# A nanobody against a Rodentolepis nana 14-3-3 domain-containing protein

Target sequence: MRYQSEVDTTNEEFKEKAREAYNEASSVASEVLSATNPVRLGLALNHSVFLYEIADDHKAACDMAHATLQEAVANLSETKKEGQPEVCIILQLLRDNLSIWSTDSVEDE

Starting nanobody, numbered sequentially along the chain: DVQLVESGGGSVQAGGSLRLSCAASGKTFLINSMGWFRQAPGKEREGVAAGFPFVGAFYYADSVKGRFTVSLDNAENTVYLQMNSLKPEDTALYYCAARRPGGFLGLGPDDADYWGQGTQVTVSS

Structure prediction before any mutation:
């Protein structure tokens, strides 16, 4: 027996709540946290995954991950690399996702 | 890595309430989504609630919707499950679970990357 038919309306409510919450959280993070702050980076990673996997907006997901990487890397030249191992991990996860998502692009196949 | 520790389980009469806690520690920046799962004796583990703790957005299994609510304490990296109007069929071992980035946490038993050890909830009629 499948419960998916009973959950479909709940999934759409969840998607809308999540979209609004991510938009708000990302807006606040960009105003109050630096581009290399691990909380801001983790939020951007999670937001981009939501856009790709749940909202099915692959372009927005890639744009967010790419912009986050570019801004963070630009600011790392002013910080000591050895002092932020969690930042490096999150940036690598962003790069990994972009690599996977570009392979999923249908125009290349 | 990431450790999840549940607490707050216990025994309660039908109609009562309990609040479970899930404290996350370690590399908590690796947590994309979290949820609560339960397993009654002789049954498969099932999802109760799941979502994105960073933004406070959660969804629930139909069997608990309107009775259970997830909430957060960002300062303590803790997620709570408030369980109201408990029924004997809610008796189970309750687990906190989390998922790394690269997917979303569904209510199916194979969706989580990290699991706690569980906390027992017993509801007597």
């Amino acid at each position: 027996m499948r419960y998916q038919s009973e959950v479909d309306t709940t999934n759409e409510e969840f998607k809308e709540k999540a979209r609004e919450a991510y938009n708000e959280a990302s807006s606040v993070a960009s105003e109050v946290l630096s581009a290399t702050n691990p909380v801001r980076l983790g939020l951007a990673l999670n937001h981009s995954v939501f856009l790709y996997e749940i909202a099915d907006d692959h372009k927005a997901a890639c744009d967010m991950a790419h912009a986050t990487l570019q801004e963070a890397v630009a600011n790392l030249s002013e910080t000591k690399k050895e002092g932020q191992p969690e930042v490096c991990i999150i940036l690598q996860l962003l790069r990994d996702n972009l690599s996977i998502w570009s392979t999923d692009s249908v125009e290349d196949e | 890595d990431v450790q999840l520790v549940e607490s707050g389980g216990g025994s309660v009469q039908a109609g009562g309430s309990l609040r479970l806690s899930c404290a996350a520690s370690g590399k908590t920046f690796l947590i994309n989504s979290m949820g609560w799962f339960r397993q009654a004796p002789g049954k498969e583990r099932e999802g109760v609630a799941a979502g994105f703790p960073f933004v406070g957005a959660f969804y629930y299994a139909d069997s608990v919707k309107g009775r259970f609510t997830v909430s957060l304490d960002n300062a303590e990296n803790t997620v709570y499950l408030q369980m109201n109007s408990l029924k004997p069929e809610d008796t189970a071992l309750y687990y906190c679970a989390a998922r790394r980035p690269g997917g979303f946490l569904g209510l199916g038993p194979d969706d989580a990357d990290y699991w706690g050890q569980g906390t027992q909830v017993t509801v007597s009629s």

Every structure and binding outcome here was computed, and none was measured.

## CDR1 and CDR3 aromatics

The binder was changed by p.Phe29Tyr + p.Phe104Trp. What followed for predicted binding was impairment. In the parent sequence, Phe29 in CDR1 lay against target Glu86, Ile89 and Ile90, and Phe104 in CDR3 against target Ile54. The variant could not be placed reliably. An added hydroxyl or a larger ring may have fitted these largely nonpolar spots poorly.

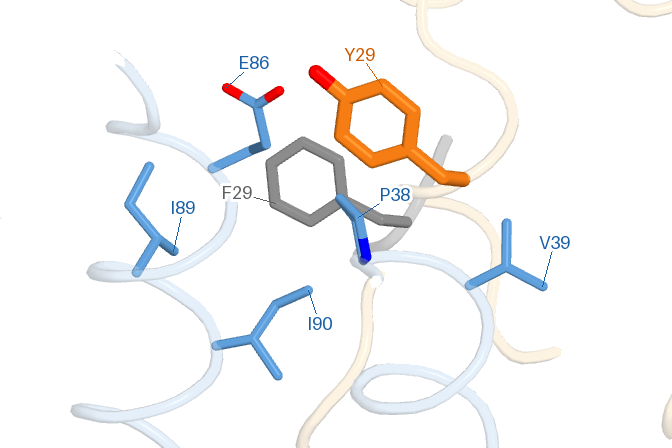
Binder p.Phe29Tyr near target Glu86, Ile89 and Ile90, with the old side chain gray, the new one orange and target residues blue. Only one of the repeated predictions is pictured each time, with dashes for its possible hydrogen bonds; a bond that most other predictions lack is treated as absent in the text.

## CDR2 and the neighbouring loops

The p.Asn32Gly + p.Phe52Pro + p.Phe54Ile + p.Ala57Val candidate was predicted to bind far more strongly and became the parent sequence. Gly32 made a backbone hydrogen bond to target Asn46, where Asn32 had packed. Pro52 kept target Phe14 and Tyr22 but lost Ala18 and Phe50, while binder Ile54 kept target Leu43 but lost Val39. Val57 extended from target Ala18 to Phe14 and Lys17. Replacing two bulky rings may have let CDR2 seat better, though no single edit could be credited.

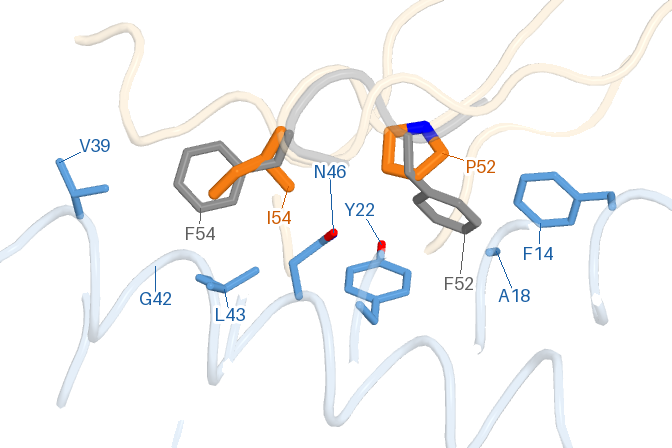
Binder p.Phe52Pro + p.Phe54Ile near target Phe14, Tyr22 and Leu43.

Modelled binding after p.Phe29Leu + p.Val57Gly + p.Pro101Leu + p.Phe104Leu was sharply reduced. The binder shifted, and Leu29 only grazed target Pro38 and Val39. Gly57, lacking a side chain, lost steady contact. Parent Phe104 had packed against target Phe14, Val49, Phe50 and Ile54, with a backbone hydrogen bond to Glu53; Leu104 kept only Phe50. Position 101 traded target Leu45 for Gly42 and Ile90, and Gly102 gained a backbone hydrogen bond to target Asn46, apparently too little compensation.

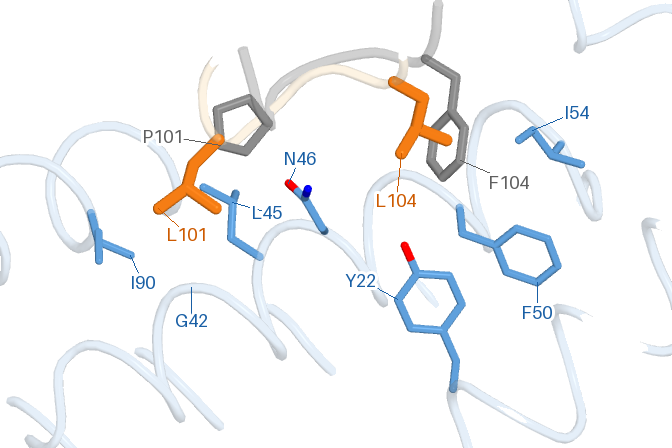
Binder p.Pro101Leu + p.Phe104Leu near target Leu45, Phe50 and Ile54.

For p.Phe29His + p.Phe104Tyr, the model expected binding to fall steeply. His29 retained target Glu86 but left both isoleucines, and Tyr104 retained only target Ile54. Both replacements added polarity beside hydrophobic surface, which may explain the thinner packing.

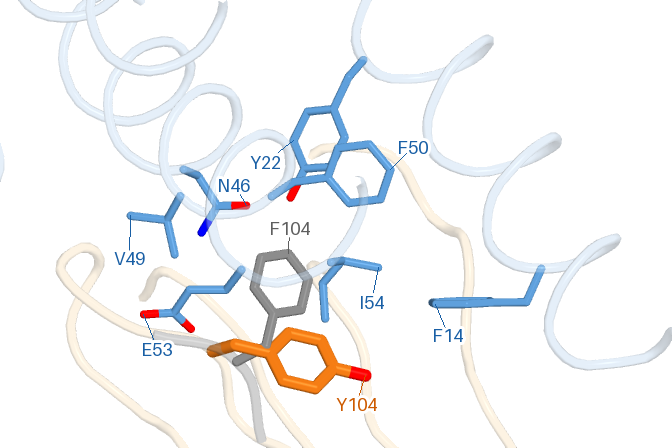
Binder p.Phe104Tyr near target Phe14, Val49, Phe50 and Ile54.

The next candidate carried p.Val55Met + p.Gly102Val, and severe impairment of binding was predicted. Val55 had rested on target Ala21 and Tyr22, while Gly102 had brushed target Val49, Glu53 and Asn97. No dependable complex emerged. Long, flexible methionine may have suited the helix surface less well than a compact, branched side chain.

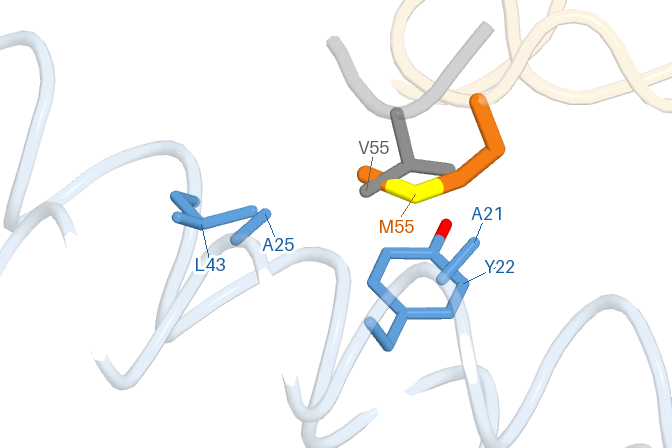
Binder p.Val55Met near target Ala21 and Tyr22.

The p.Pro52Phe + p.Val57Ala + p.Arg100Pro + p.Gly103Arg variant was predicted to bind far less strongly than the parent sequence. The binder moved, with Phe52 adding target Ile54 and Ala57 losing target Lys17. Positions 100 and 103 gave up their faint contacts, with target Leu93 and with Val49 and Glu53 respectively. Arg103 found no lasting partner, despite the opposite charge of Glu53.

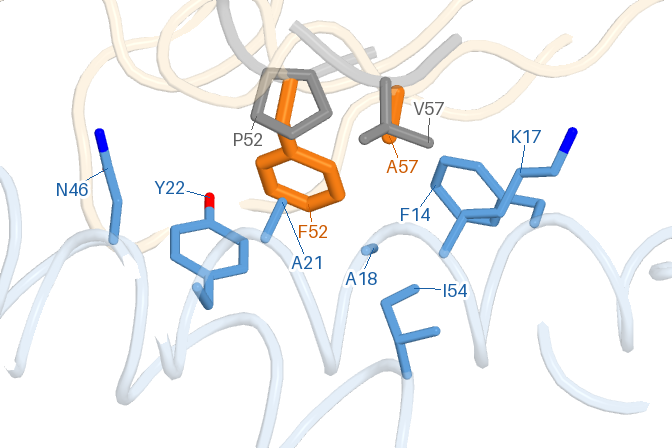
Binder p.Pro52Phe + p.Val57Ala near target Phe14, Ala18, Tyr22 and Ile54.

Computed binding after p.Ile54Phe + p.Val57Ala was greatly reduced, and the binder's placement was uncertain. These reversions put a bulky ring back where the parent met target Leu43 and trimmed the valine that covered target Phe14, Lys17 and Ala18. At least one of the two parent residues therefore seemed important.

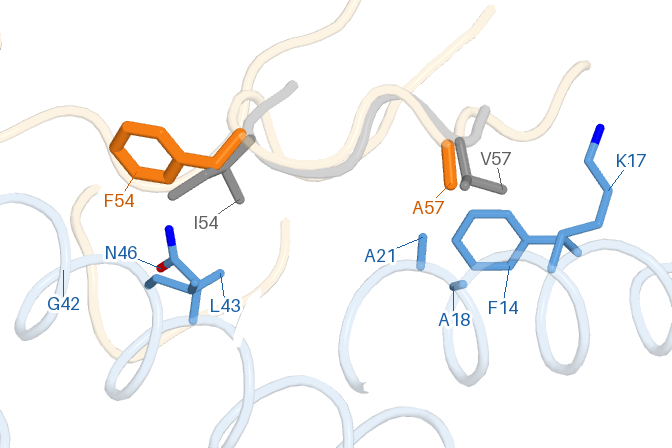
Binder p.Ile54Phe + p.Val57Ala near target Phe14, Lys17, Ala18 and Leu43.

For p.Gly32Pro + p.Pro52Lys + p.Val55Ala + p.Gly102Pro, the model expected a large drop in binding, and it gave no trustworthy arrangement. Prolines restricted two flexible positions, including the one hydrogen-bonded to target Asn46. Lysine brought charge to the site by target Phe14 and Tyr22, and alanine offered less surface to target Ala21 and Tyr22. Any of these could have contributed.

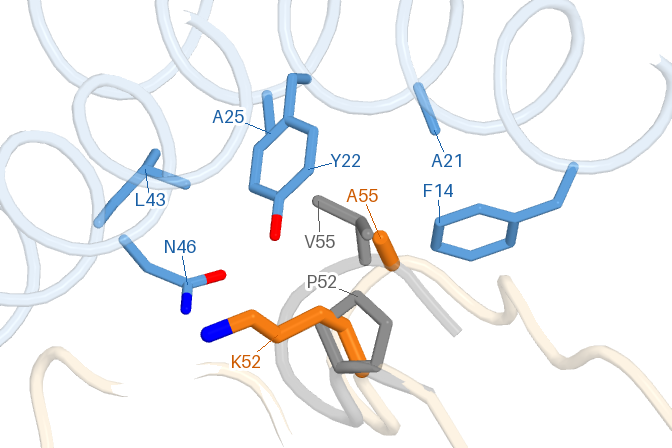
Binder p.Pro52Lys + p.Val55Ala near target Phe14, Ala21 and Tyr22, with the variant laid onto the parent's pose.

## The CDR1 and CDR3 edges

The binder was changed by p.Phe29Met + p.Gly103Val, with essentially no net effect on predicted binding. Met29 kept target Glu86 but lost Ile89 and Ile90, and Val103 skimmed target Val49 without reaching Glu53. The phenylalanine's packing on the isoleucines thus appeared dispensable here. The parent sequence was kept.

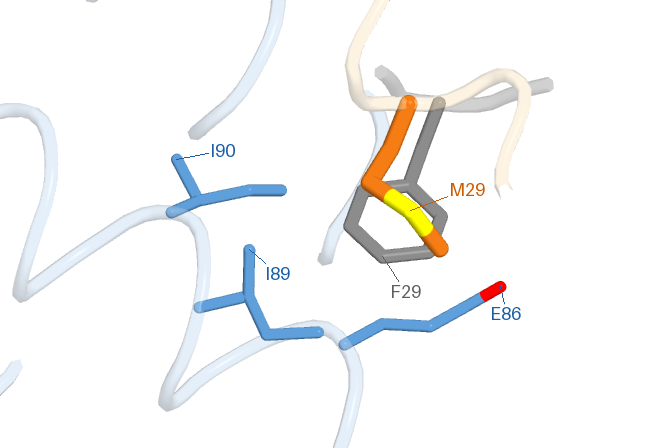
Binder p.Phe29Met near target Glu86, Ile89 and Ile90.

The p.Phe29Leu + p.Arg100Lys + p.Gly102Val + p.Phe104Ser candidate was predicted to bind about as strongly as the parent sequence, which stayed in place. In a shifted pose, Leu29 met target Pro38, Val102 lightly touched target Val49, Leu93, Asn97 and Ile100, and neither Lys100 nor Ser104 held a steady contact. The contacts did not explain why losing Phe104 was tolerated.

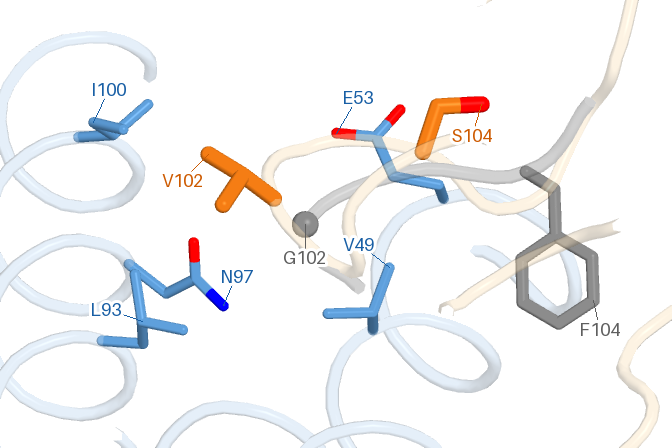
Binder p.Gly102Val + p.Phe104Ser near target Val49, Glu53, Leu93 and Asn97, with the old binder laid onto the new pose.

## The surface around target Phe14 and Tyr22

Predicted binding after p.Phe58Val + p.Phe104Tyr was much reduced, with no reliable docking. Phe58 had only brushed target Phe14, but might have supported the shape of CDR2. Tyr104 again brought a hydroxyl to a hydrophobic patch, although it was never tested alone.

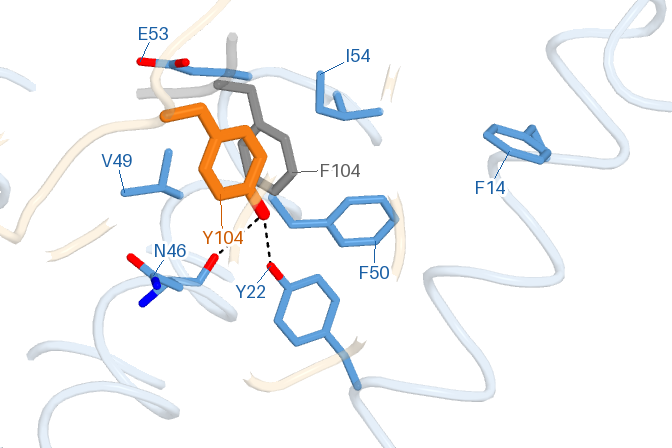
Binder p.Phe104Tyr near target Phe14, Phe50 and Ile54.

For p.Ile54Gly + p.Val57Ala, the model expected binding to fall a long way, and the complex was poorly defined. The edits removed the side chain facing target Leu43 and shortened the one facing target Phe14, Lys17 and Ala18, probably sacrificing hydrophobic packing at both sites.

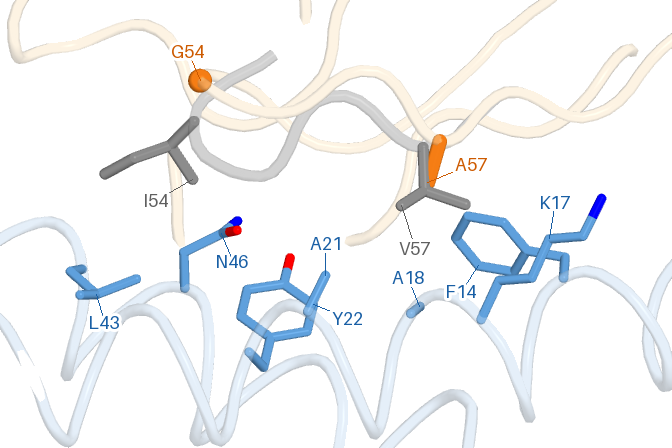
Binder p.Ile54Gly + p.Val57Ala near target Phe14, Ala18 and Leu43, with the variant laid onto the parent's pose.

The binder next received p.Tyr59Gln + p.Gly102Ser. Predicted binding was enhanced, and this candidate became the parent sequence. Gln59 packed against target Phe14 as tyrosine had. Ser102 added light contact with target Leu45 and Leu93 to that with Val49, Glu53 and Asn97. A small polar residue plausibly suited this mixed surface, but such modest changes did not clearly explain the gain.

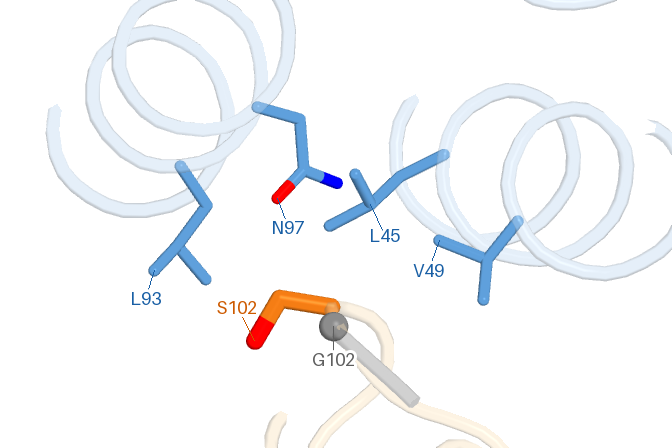
Binder p.Gly102Ser near target Leu45, Val49, Leu93 and Asn97.

The p.Pro52Val + p.Ile54Val variant was predicted to bind less strongly than the parent sequence. Position 52 still met target Tyr22 and position 54 still met target Leu43, while Gln59 gained a hydrogen bond to the backbone of target Asn11. The contacts left the decline unexplained; lost proline rigidity or a shorter reach toward Leu43 were possibilities.

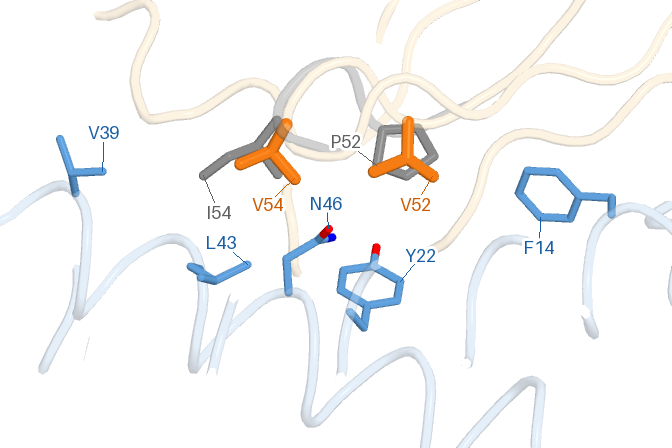
Binder p.Pro52Val + p.Ile54Val near target Tyr22 and Leu43.

Modelled binding after p.Val57Pro + p.Ser102Ala was heavily reduced, and no credible pose was found. Proline may have distorted CDR2 where valine had covered target Phe14, Lys17 and Ala18. Alanine also removed the serine hydroxyl from the vicinity of target Glu53 and Asn97.

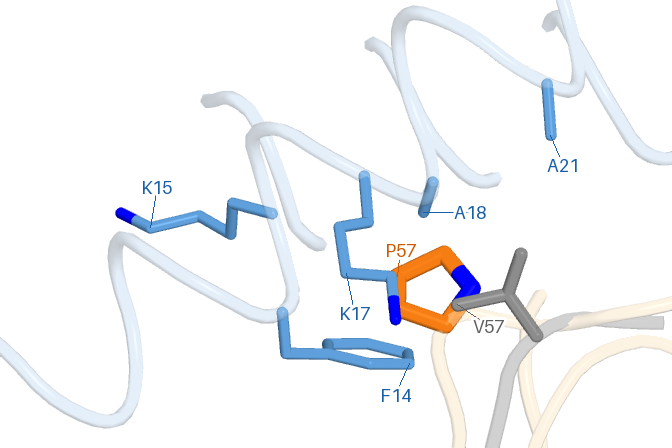
Binder p.Val57Pro near target Phe14, Lys17 and Ala18, with the variant laid onto the parent's pose.

For p.Pro52Trp + p.Val55Ile, the model expected binding to rise, and the candidate became the parent sequence. Pro52 had by then packed only against target Tyr22. Trp52 spanned target Phe14, Ala18, Tyr22, Asn46, Phe50 and Ile54 and hydrogen-bonded to Tyr22, consistent with indole offering both a broad face and a donor NH. Ile55 added target Ala18 to Ala21 and Tyr22. Elsewhere, Ser102 gained a backbone hydrogen bond to target Asn97, and Phe104 lost target Phe50.

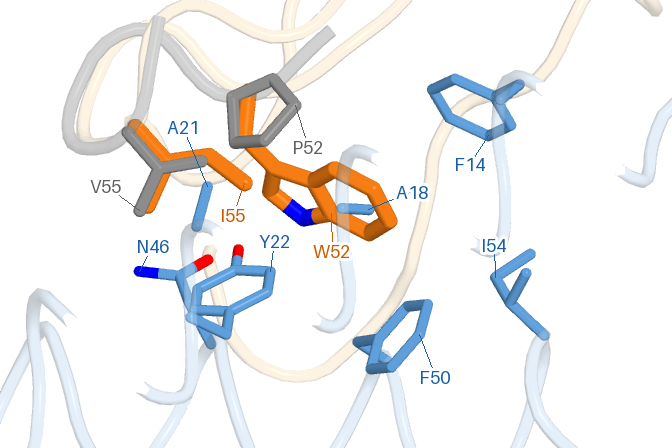
Binder p.Pro52Trp + p.Val55Ile near target Phe14, Ala18, Tyr22 and Phe50.

The binder was changed by p.Ser33Thr + p.Ile55Val. What followed for predicted binding was major impairment. Neither residue at position 33 steadily touched the target, and Val55 lost target Ala18. As the pose shifted, Trp52 lost its hydrogen bond to target Tyr22 and its packing on Asn46, and Ser102 lost its bond to target Asn97. New contacts from binder Ile54 to target Tyr22 and Asn46, and from Pro101 to Asn46, apparently did not compensate. Either added methyl bulk at 33 or its removal at 55 could have unsettled the fit.

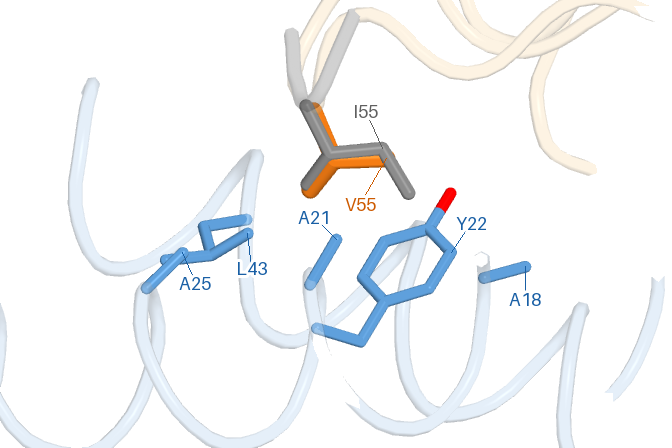
Binder p.Ile55Val near target Ala18, Ala21 and Tyr22.

The p.Phe58His + p.Ser102Pro variant was predicted to bind far less strongly than the parent sequence and could not be positioned with confidence. Histidine made the ring beside target Phe14 more polar. Proline, which is rigid and lacks a backbone NH, may have disrupted the hydrogen bond from position 102 to target Asn97.

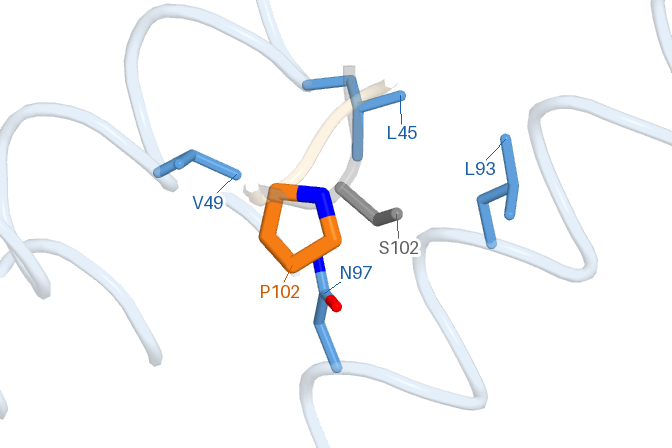
Binder p.Ser102Pro near target Val49, Leu93 and Asn97.

## The whole interface

The best design carried p.Asn32Gly + p.Phe52Trp + p.Phe54Ile + p.Val55Ile + p.Ala57Val + p.Tyr59Gln + p.Gly102Ser. It had a confidently modelled interface and was predicted to bind far more strongly than the starting nanobody.

Its sequence: DVQLVESGGGSVQAGGSLRLSCAASGKTFLIGSMGWFRQAPGKEREGVAAGWPIIGVFQYADSVKGRFTVSLDNAENTVYLQMNSLKPEDTALYYCAARRPSGFLGLGPDDADYWGQGTQVTVSS

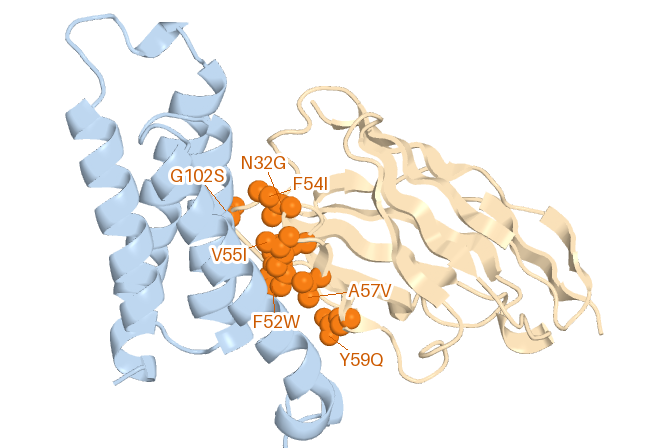
The whole final complex, with the target pale blue, the binder pale orange and side chains that differ from the start as orange spheres.

The predictions favored hydrophobic coverage of the target's helices, led by CDR2. Binder Trp52 supplied a broad ring among target Phe14, Tyr22 and Phe50, plus a hydrogen bond to Tyr22. Branched aliphatic side chains surrounded it: Ile54 on target Leu43, Ile55 on target Ala18, Ala21 and Tyr22, and Val57 on target Phe14, Lys17 and Ala18. Polar Gln59 sufficed beside target Phe14.

In CDR3, the favored arrangement put Pro101 on target Leu45, small Ser102 by target Asn97, and Phe104 on target Phe14 and Ile54 with its backbone bonded to Glu53. Phe29 covered target Glu86, Ile89 and Ile90. Both phenylalanines could nevertheless be replaced in some combinations without a predicted loss.

The predictions disfavored candidates with alanine, glycine or proline replacing Val57, smaller residues or phenylalanine replacing Ile54, substitutions of Phe58, proline at 102, or tyrosine or tryptophan at 104. Because edits always came in groups, these preferences were inferred from combinations rather than established for single residues.